The binder, a nanobody, covers one face of cystatin-A-like isoform X1 from Dysidea avara, where a helix lies beside several strands and their connecting loops. Every structure and binding effect here comes from calculation, and none from experiment.

Target sequence: MTRRKCDPVDPDDPTRFQRCTPPKQATSEIQSIADRVKVDAEKRLGKRFAMYKAIDYETQTVDGLNFKVKVQVSPQTPSYIELVVLRDLMGKYKLIKVESVNS

Starting binder: DVQLVESGGGLVQPGGSLRLSCAASGDGFIFDIMGWYRQAPGKQRELVATIFKNGEGLYADSVKGRFTISRDNAKNTVYLQMNSLRPEDTAVYYCNAERLVSNGYSENYWGQGTLVTVSS

In silico complex, binder last:
């Protein structure tokens, strides 16, 4: 199956692009990280999620650590979002990007 | 109460090696994320390496191939093996450990730092 492409580490300096790790099955730690940005993700998408289960993730080292997390948000017709969550240099979590995705 | 205590810093010549250790004083829990950060005088703090509970390590590009992060969960300790040291590695190195809790809170701890000086 086609994997998500990694975003550049710094969009103004593509030479700092770091390859993502291969996708791994989400752990309880990854679910906890996704939970920290759930409210913000709902706000940005204008939706309230019926479920919120992390499925898989990738990581990137940036100025901090990016987690790219695929989250299932509907059980009936499975639908997904993709989160990019930054753990910054102070250990705080910020939602960088959220998109609805198919599959 | 959890305290992180770094050790192993010092003065070393370029090309040398040091091994940093960070021991947590708390009993009986395994941190979800541990890591090493550094800050040189007048510069921003930067991530050096991170290690997950399962032993997966991630590195800043500037240290890949030279530094190795590891952890010993039984000793509540994280290590940073630093090889092929360069003057730009000179910094105070800080240990970080985080316990993720399910209610959206985390316990995030920082050590006081250990100085590494690489003099040319």

Numbering runs sequentially along each chain, without an antibody scheme. Mutated residues are the binder's, and the partners they touch are the target's. Each variant is made from the template, the best design so far.

Q: The first variant is D32→E/L58→W/Y59→K/L100→V. In CDR1, D32 sits against the like-charged target E29. In CDR2, L58 rests on T59 and L65, and Y59 makes a backbone hydrogen bond to T61. In CDR3, L100 touches E29, R36 and Y93. My colleague expects poorer binding. Do you?

A: Yes, far poorer by prediction, so the template stays. The variant has no reliable placement, leaving no contacts to explain why.

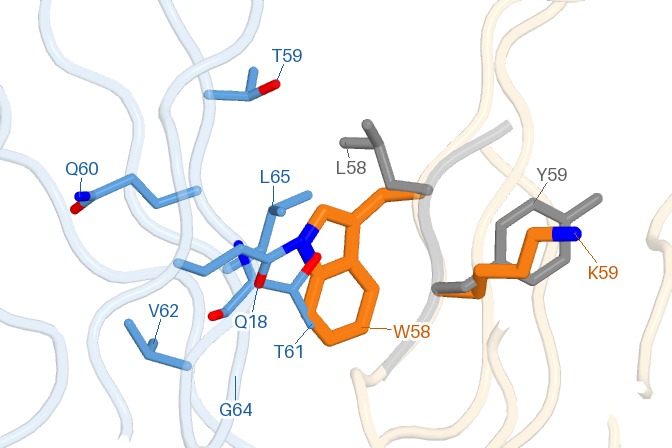
L58→W/Y59→K laid onto the template's pose near target T59, T61 and L65, with old side chains gray, new ones orange and target residues blue. Each close-up shows one of several predicted models, with close polar atoms joined by dashes; the text follows the consensus of the predictions, so the two can differ.

Q: Would L58→D/S106→E change predicted binding? L58 lies on target T59 and L65, while S106 in CDR3 only grazes R36.

A: Yes, it is predicted to be stronger, and this becomes the template. D58 keeps both neighbours and hydrogen-bonds to T59, while E106 forms salt bridges with R36 and K92. Both carboxylates find suitable partners, so either may be responsible.

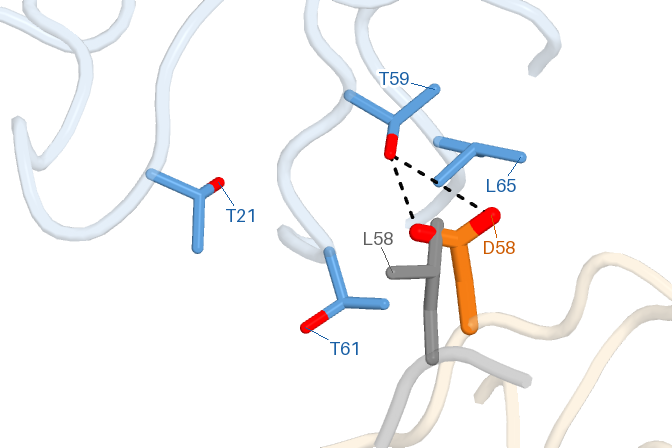
L58→D beside target T59, T61 and L65.

Q: Take K53→S/D58→Y/E98→V/S102→G. K53 brushes target E29, D58 bonds to T59, E98 in CDR3 engages R36, R87 and Y93, and S102 has no lasting partner. Could you say whether the modelled binder attaches better?

A: No, it is predicted to attach far less well, without a dependable pose. Valine cannot make E98's salt bridges, which is one plausible cost.

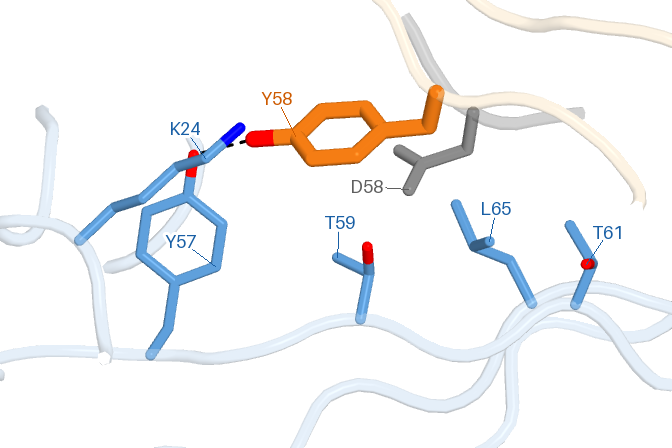
D58→Y near target Y57, T59, T61 and L65.

Q: Consider E56→D/Y105→H/E106→S/N108→H. E56 in CDR2 pairs with target K24. In CDR3, Y105 skims R36, E106 pairs with R36 and K92, and N108 bonds to the M90 and G91 backbone. Variant and template should bind about equally: true or false?

A: False; the variant is predicted to bind better and becomes the template. D56 still touches K24 and hydrogen-bonds to Y57. S106 and the H105 backbone bond to R36, and H108 lies against G91, bonding to its backbone. D58 also gains a bond to the T61 backbone. These gains apparently outweigh the losses, including E106's salt bridges.

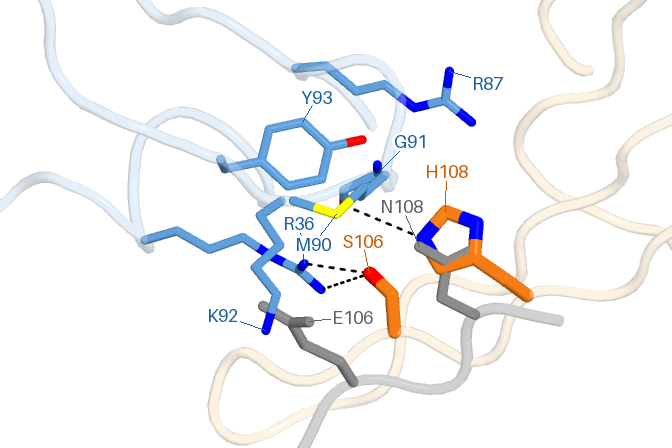
N108→H/E106→S near target R36, M90, G91 and K92.

Q: Does D58→T/L100→Q/G104→E/S106→D strengthen predicted binding? D58 bonds to target T59 and T61, L100 touches E29 and Y93, G104 grazes R36, and S106 bonds to it.

A: No, the prediction is far weaker. D106 gains a salt bridge to R36, and Q100 touches R36 and bonds to Y93, but E104 finds no partner. T58 keeps only a bond to T61, so a looser hold on that strand may be the cost.

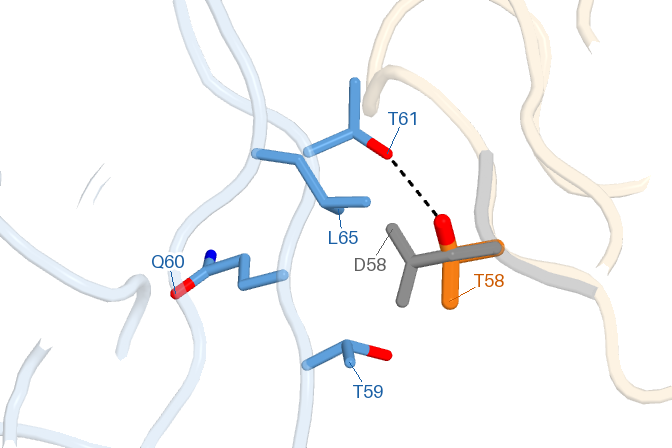
D58→T beside target T59, Q60, T61 and L65.

Q: In F52→S/D58→L/L100→N, the old F52 of CDR2 covers target T59 and F67, D58 bonds to T59 and T61, and L100 meets E29 and Y93. Is my colleague right to expect weaker binding?

A: Yes, the prediction is much weaker, with no settled pose. Losing hydrophobic bulk at 52 and 100, along with D58's hydrogen bonds, could explain it.

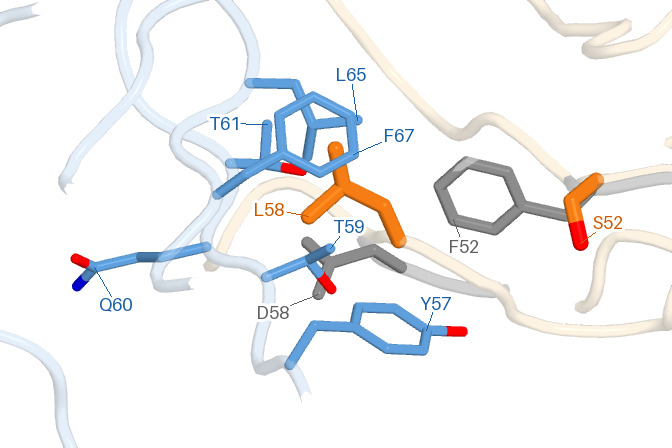
D58→L/F52→S laid onto the template's pose near target T59, T61 and F67.

Q: Would D32→H/T50→V/V101→Q/S106→F make a predicted difference? D32 touches target E29, T50 in CDR2 touches L65, V101 skims R36, and S106 bonds to it.

A: Yes, modelled binding is weaker, so the template stands. H32 and V50 keep the old partners, Q101 has none, and F106 settles against target S32, I33 and Y93. That packing may not repay the lost bonds from S106 to R36 and from D56 to Y57.

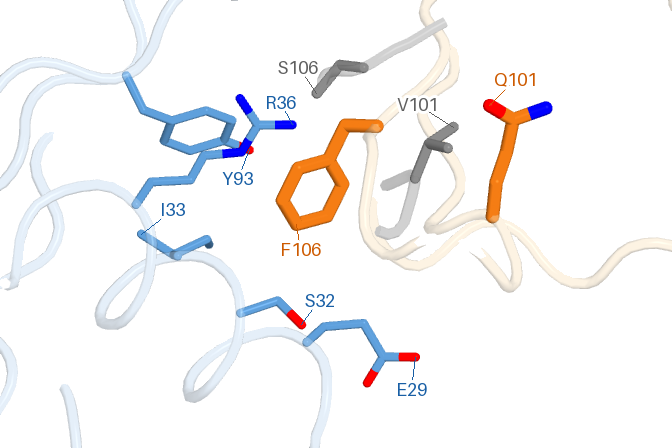
S106→F/V101→Q near target S32, I33, R36 and Y93.

Q: Next is T50→D/D56→E/S106→L. T50 rests on target L65, D56 contacts K24 and Y57, and S106 bonds to R36. Is the binder expected to attach better?

A: No, far worse by prediction, and its placement is uncertain. E56 and a different residue at 106 were tolerated earlier, so suspicion falls on D50, a charge against a leucine.

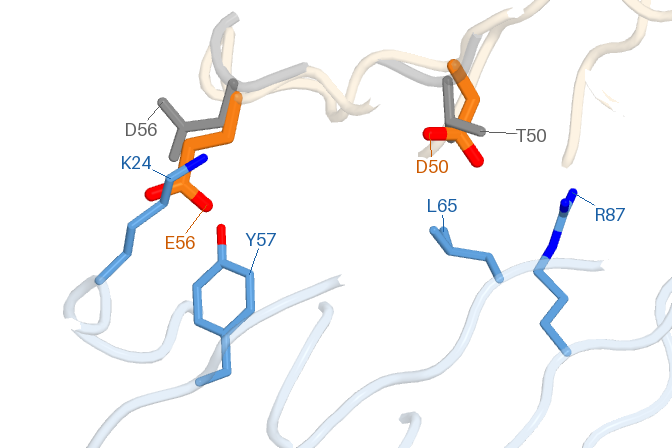
D56→E/T50→D laid onto the template's pose near target K24, Y57 and L65.

Q: Now D32→G/N54→S/L100→N/S106→P. D32 touches target E29, N54 in CDR2 grazes T27, L100 meets E29 and Y93, and S106 bonds to R36. True or false: predicted binding stays about equal?

A: False; it is predicted to be far worse. G32 hardly reaches E29, and S54 has no partner. N100 bonds to S32 and R36, and P106 leans on R36 and Y93, but the H105 backbone lets go of R36. Polar bonds at 100 may be poor substitutes for hydrophobic packing.

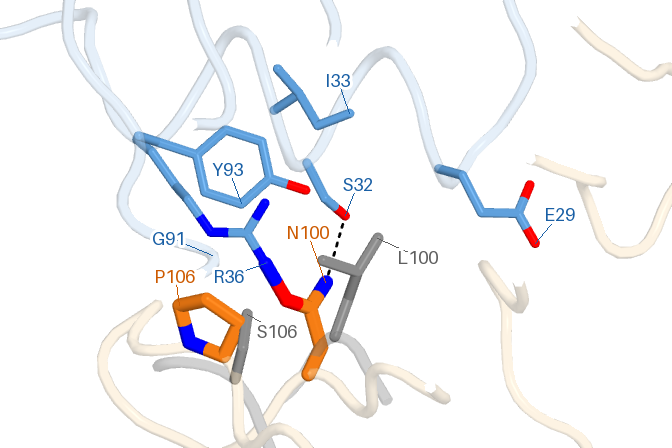
L100→N/S106→P near target S32, R36 and Y93.

Q: Does D58→Q/V101→A/S106→Y strengthen modelled binding? D58 holds target T59 and T61, V101 brushes R36, and S106 bonds to it.

A: No, the prediction weakens sharply and offers no trustworthy pose. Glutamine, longer and uncharged, may not reproduce aspartate's bonds.

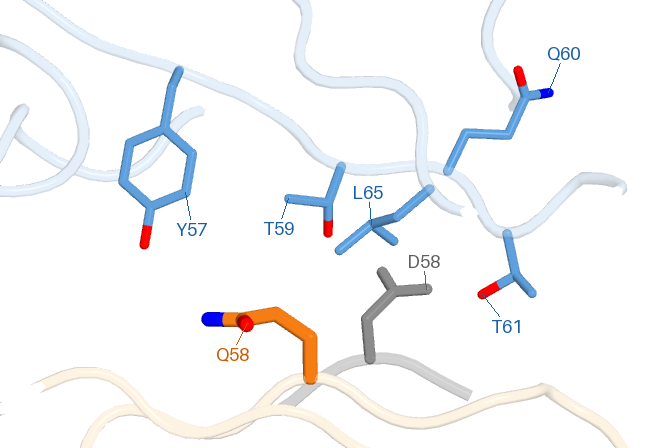
D58→Q beside target T59, Q60, T61 and L65.

Q: F52 lies on target T59 and F67, and N54 skims T27. My colleague thinks F52→Y/N54→S will bind more poorly. What is your opinion?

A: The prediction agrees, by a wide margin. No convincing pose emerges, whereas the earlier S54 variant had one, so perhaps tyrosine's hydroxyl fits badly near F67.

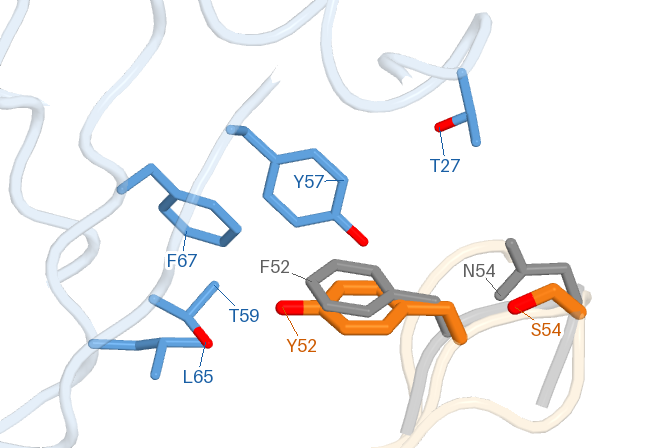
F52→Y/N54→S near target T27, T59 and F67.

Q: Would N96→E/L100→A/H108→Q alter predicted binding? N96 in CDR3 bonds to target R87, L100 touches E29 and Y93, and H108 holds G91.

A: Yes, it is predicted to be far weaker, with the pose unresolved. Alanine may leave a gap against the helix, though no mutation is tested alone.

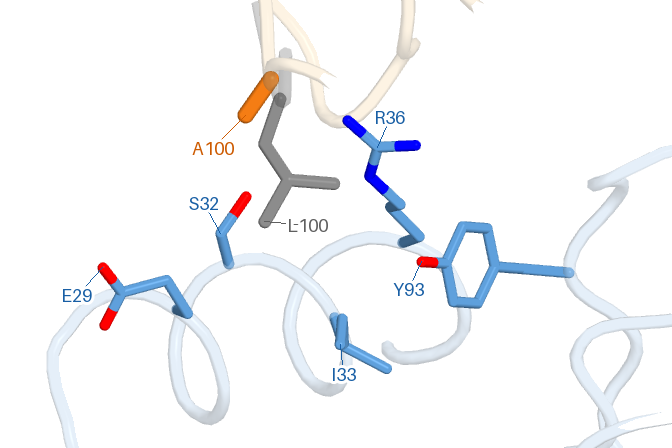
L100→A laid onto the template's pose near target E29, I33 and Y93.

Q: With F52→V/S106→I, where F52 covers target T59 and F67 and S106 bonds to R36, should the binder attach better?

A: No, it is predicted to attach far less well, and in a different pose. V52 only skirts T61 to G64 and L89, while I106 takes over T59 and F67. Valine may be too short to anchor the original arrangement.

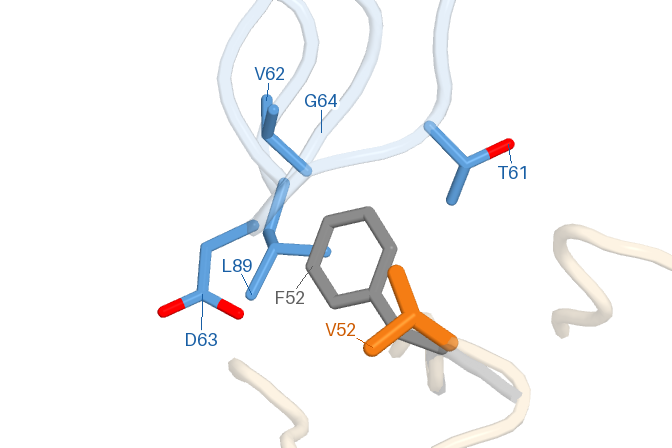
F52→V, with the old binder laid onto the new pose near target T61, G64 and L89.

Q: Consider D32→E/I33→F/F52→S/Y59→K. D32 touches target E29, and the binder's I33 in CDR1 brushes target I33, R87 and Y93. F52 covers T59 and F67, and Y59 grazes T61. True or false: modelled binding is about the same?

A: False; the prediction is far worse, without a credible pose. Serine again removes the cover over F67, a possible cause among several.

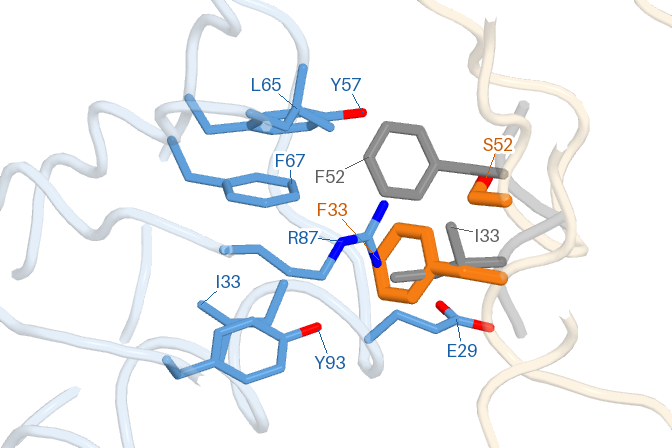
I33→F/F52→S near target I33, F67, R87 and Y93.

Q: Does T50→S/F52→Y/E98→M/S106→Q strengthen predicted binding? T50 touches target L65, F52 meets T59 and F67, E98 engages R87 and Y93, and S106 bonds to R36.

A: No, it is predicted to be much weaker, and the binder cannot be placed reliably. Y52 is again suspect, as is losing the charge opposite R87.

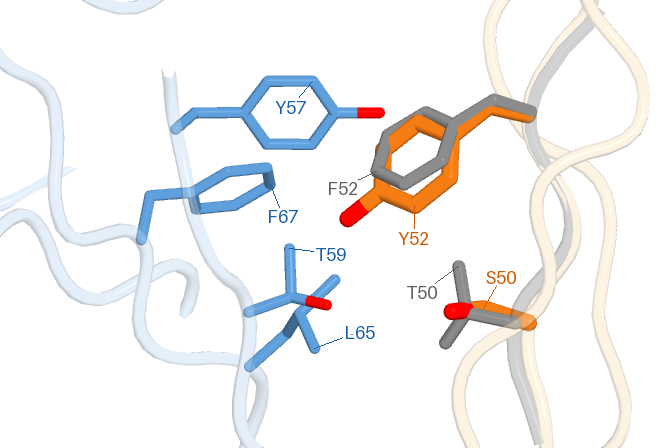
F52→Y/T50→S laid onto the template's pose near target T59, L65 and F67.

Q: In F52→M/L100→F/V101→L, the old F52 rests on target T59 and F67, L100 touches E29 and Y93, and V101 skims R36. My colleague expects poorer binding. Do you agree?

A: No, it is predicted to bind more strongly and becomes the template. M52 keeps the F67 contact, F100 spreads along the target helix over E29, S32, I33 and R36, and L101 has no steady partner. The broader ring is a plausible source of the gain, though the mutations are not separated.

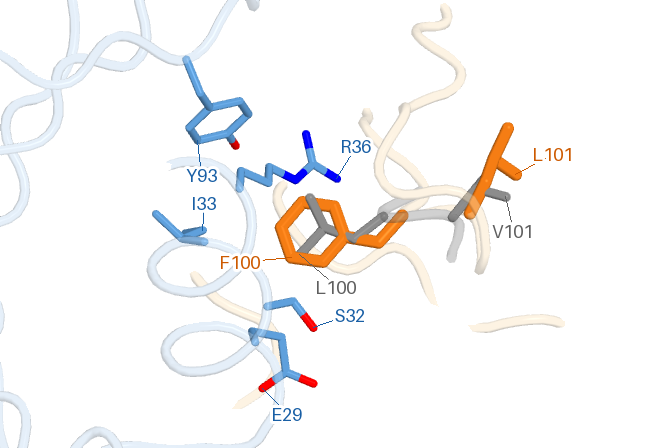
L100→F/V101→L near target E29, S32, I33 and R36.

This last variant is the best overall. It carries F52→M/E56→D/L58→D/L100→F/V101→L/Y105→H/N108→H, has a confidently modelled interface, and is predicted to bind far better than the starting design.

Final binder: DVQLVESGGGLVQPGGSLRLSCAASGDGFIFDIMGWYRQAPGKQRELVATIMKNGDGDYADSVKGRFTISRDNAKNTVYLQMNSLRPEDTAVYYCNAERFLSNGHSEHYWGQGTLVTVSS

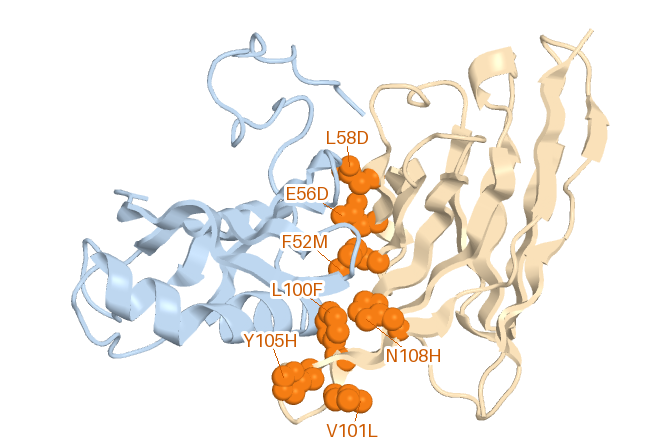
The whole final complex, target pale blue and binder pale orange, with side chains that differ from the start as orange spheres.

What does this target want? On its strands, the predictions favor aspartate at binder position 58 to bond with T59 and T61, phenylalanine or methionine at 52 over F67, and threonine at 50 against L65. An acidic residue at 56 suits target K24. Against the helix they favor a large hydrophobe at 100, with S106 and the H105 backbone bonding to R36. Binder Y37, N96 and E98 hold target R87 throughout the improved designs, and H108 suits the G91 loop.

They disfavor small or hydroxyl-bearing residues at 52, small or polar ones at 100, replacing D58, and removing the charge at 98. Because mutations always come in groups, each of these preferences is an inference.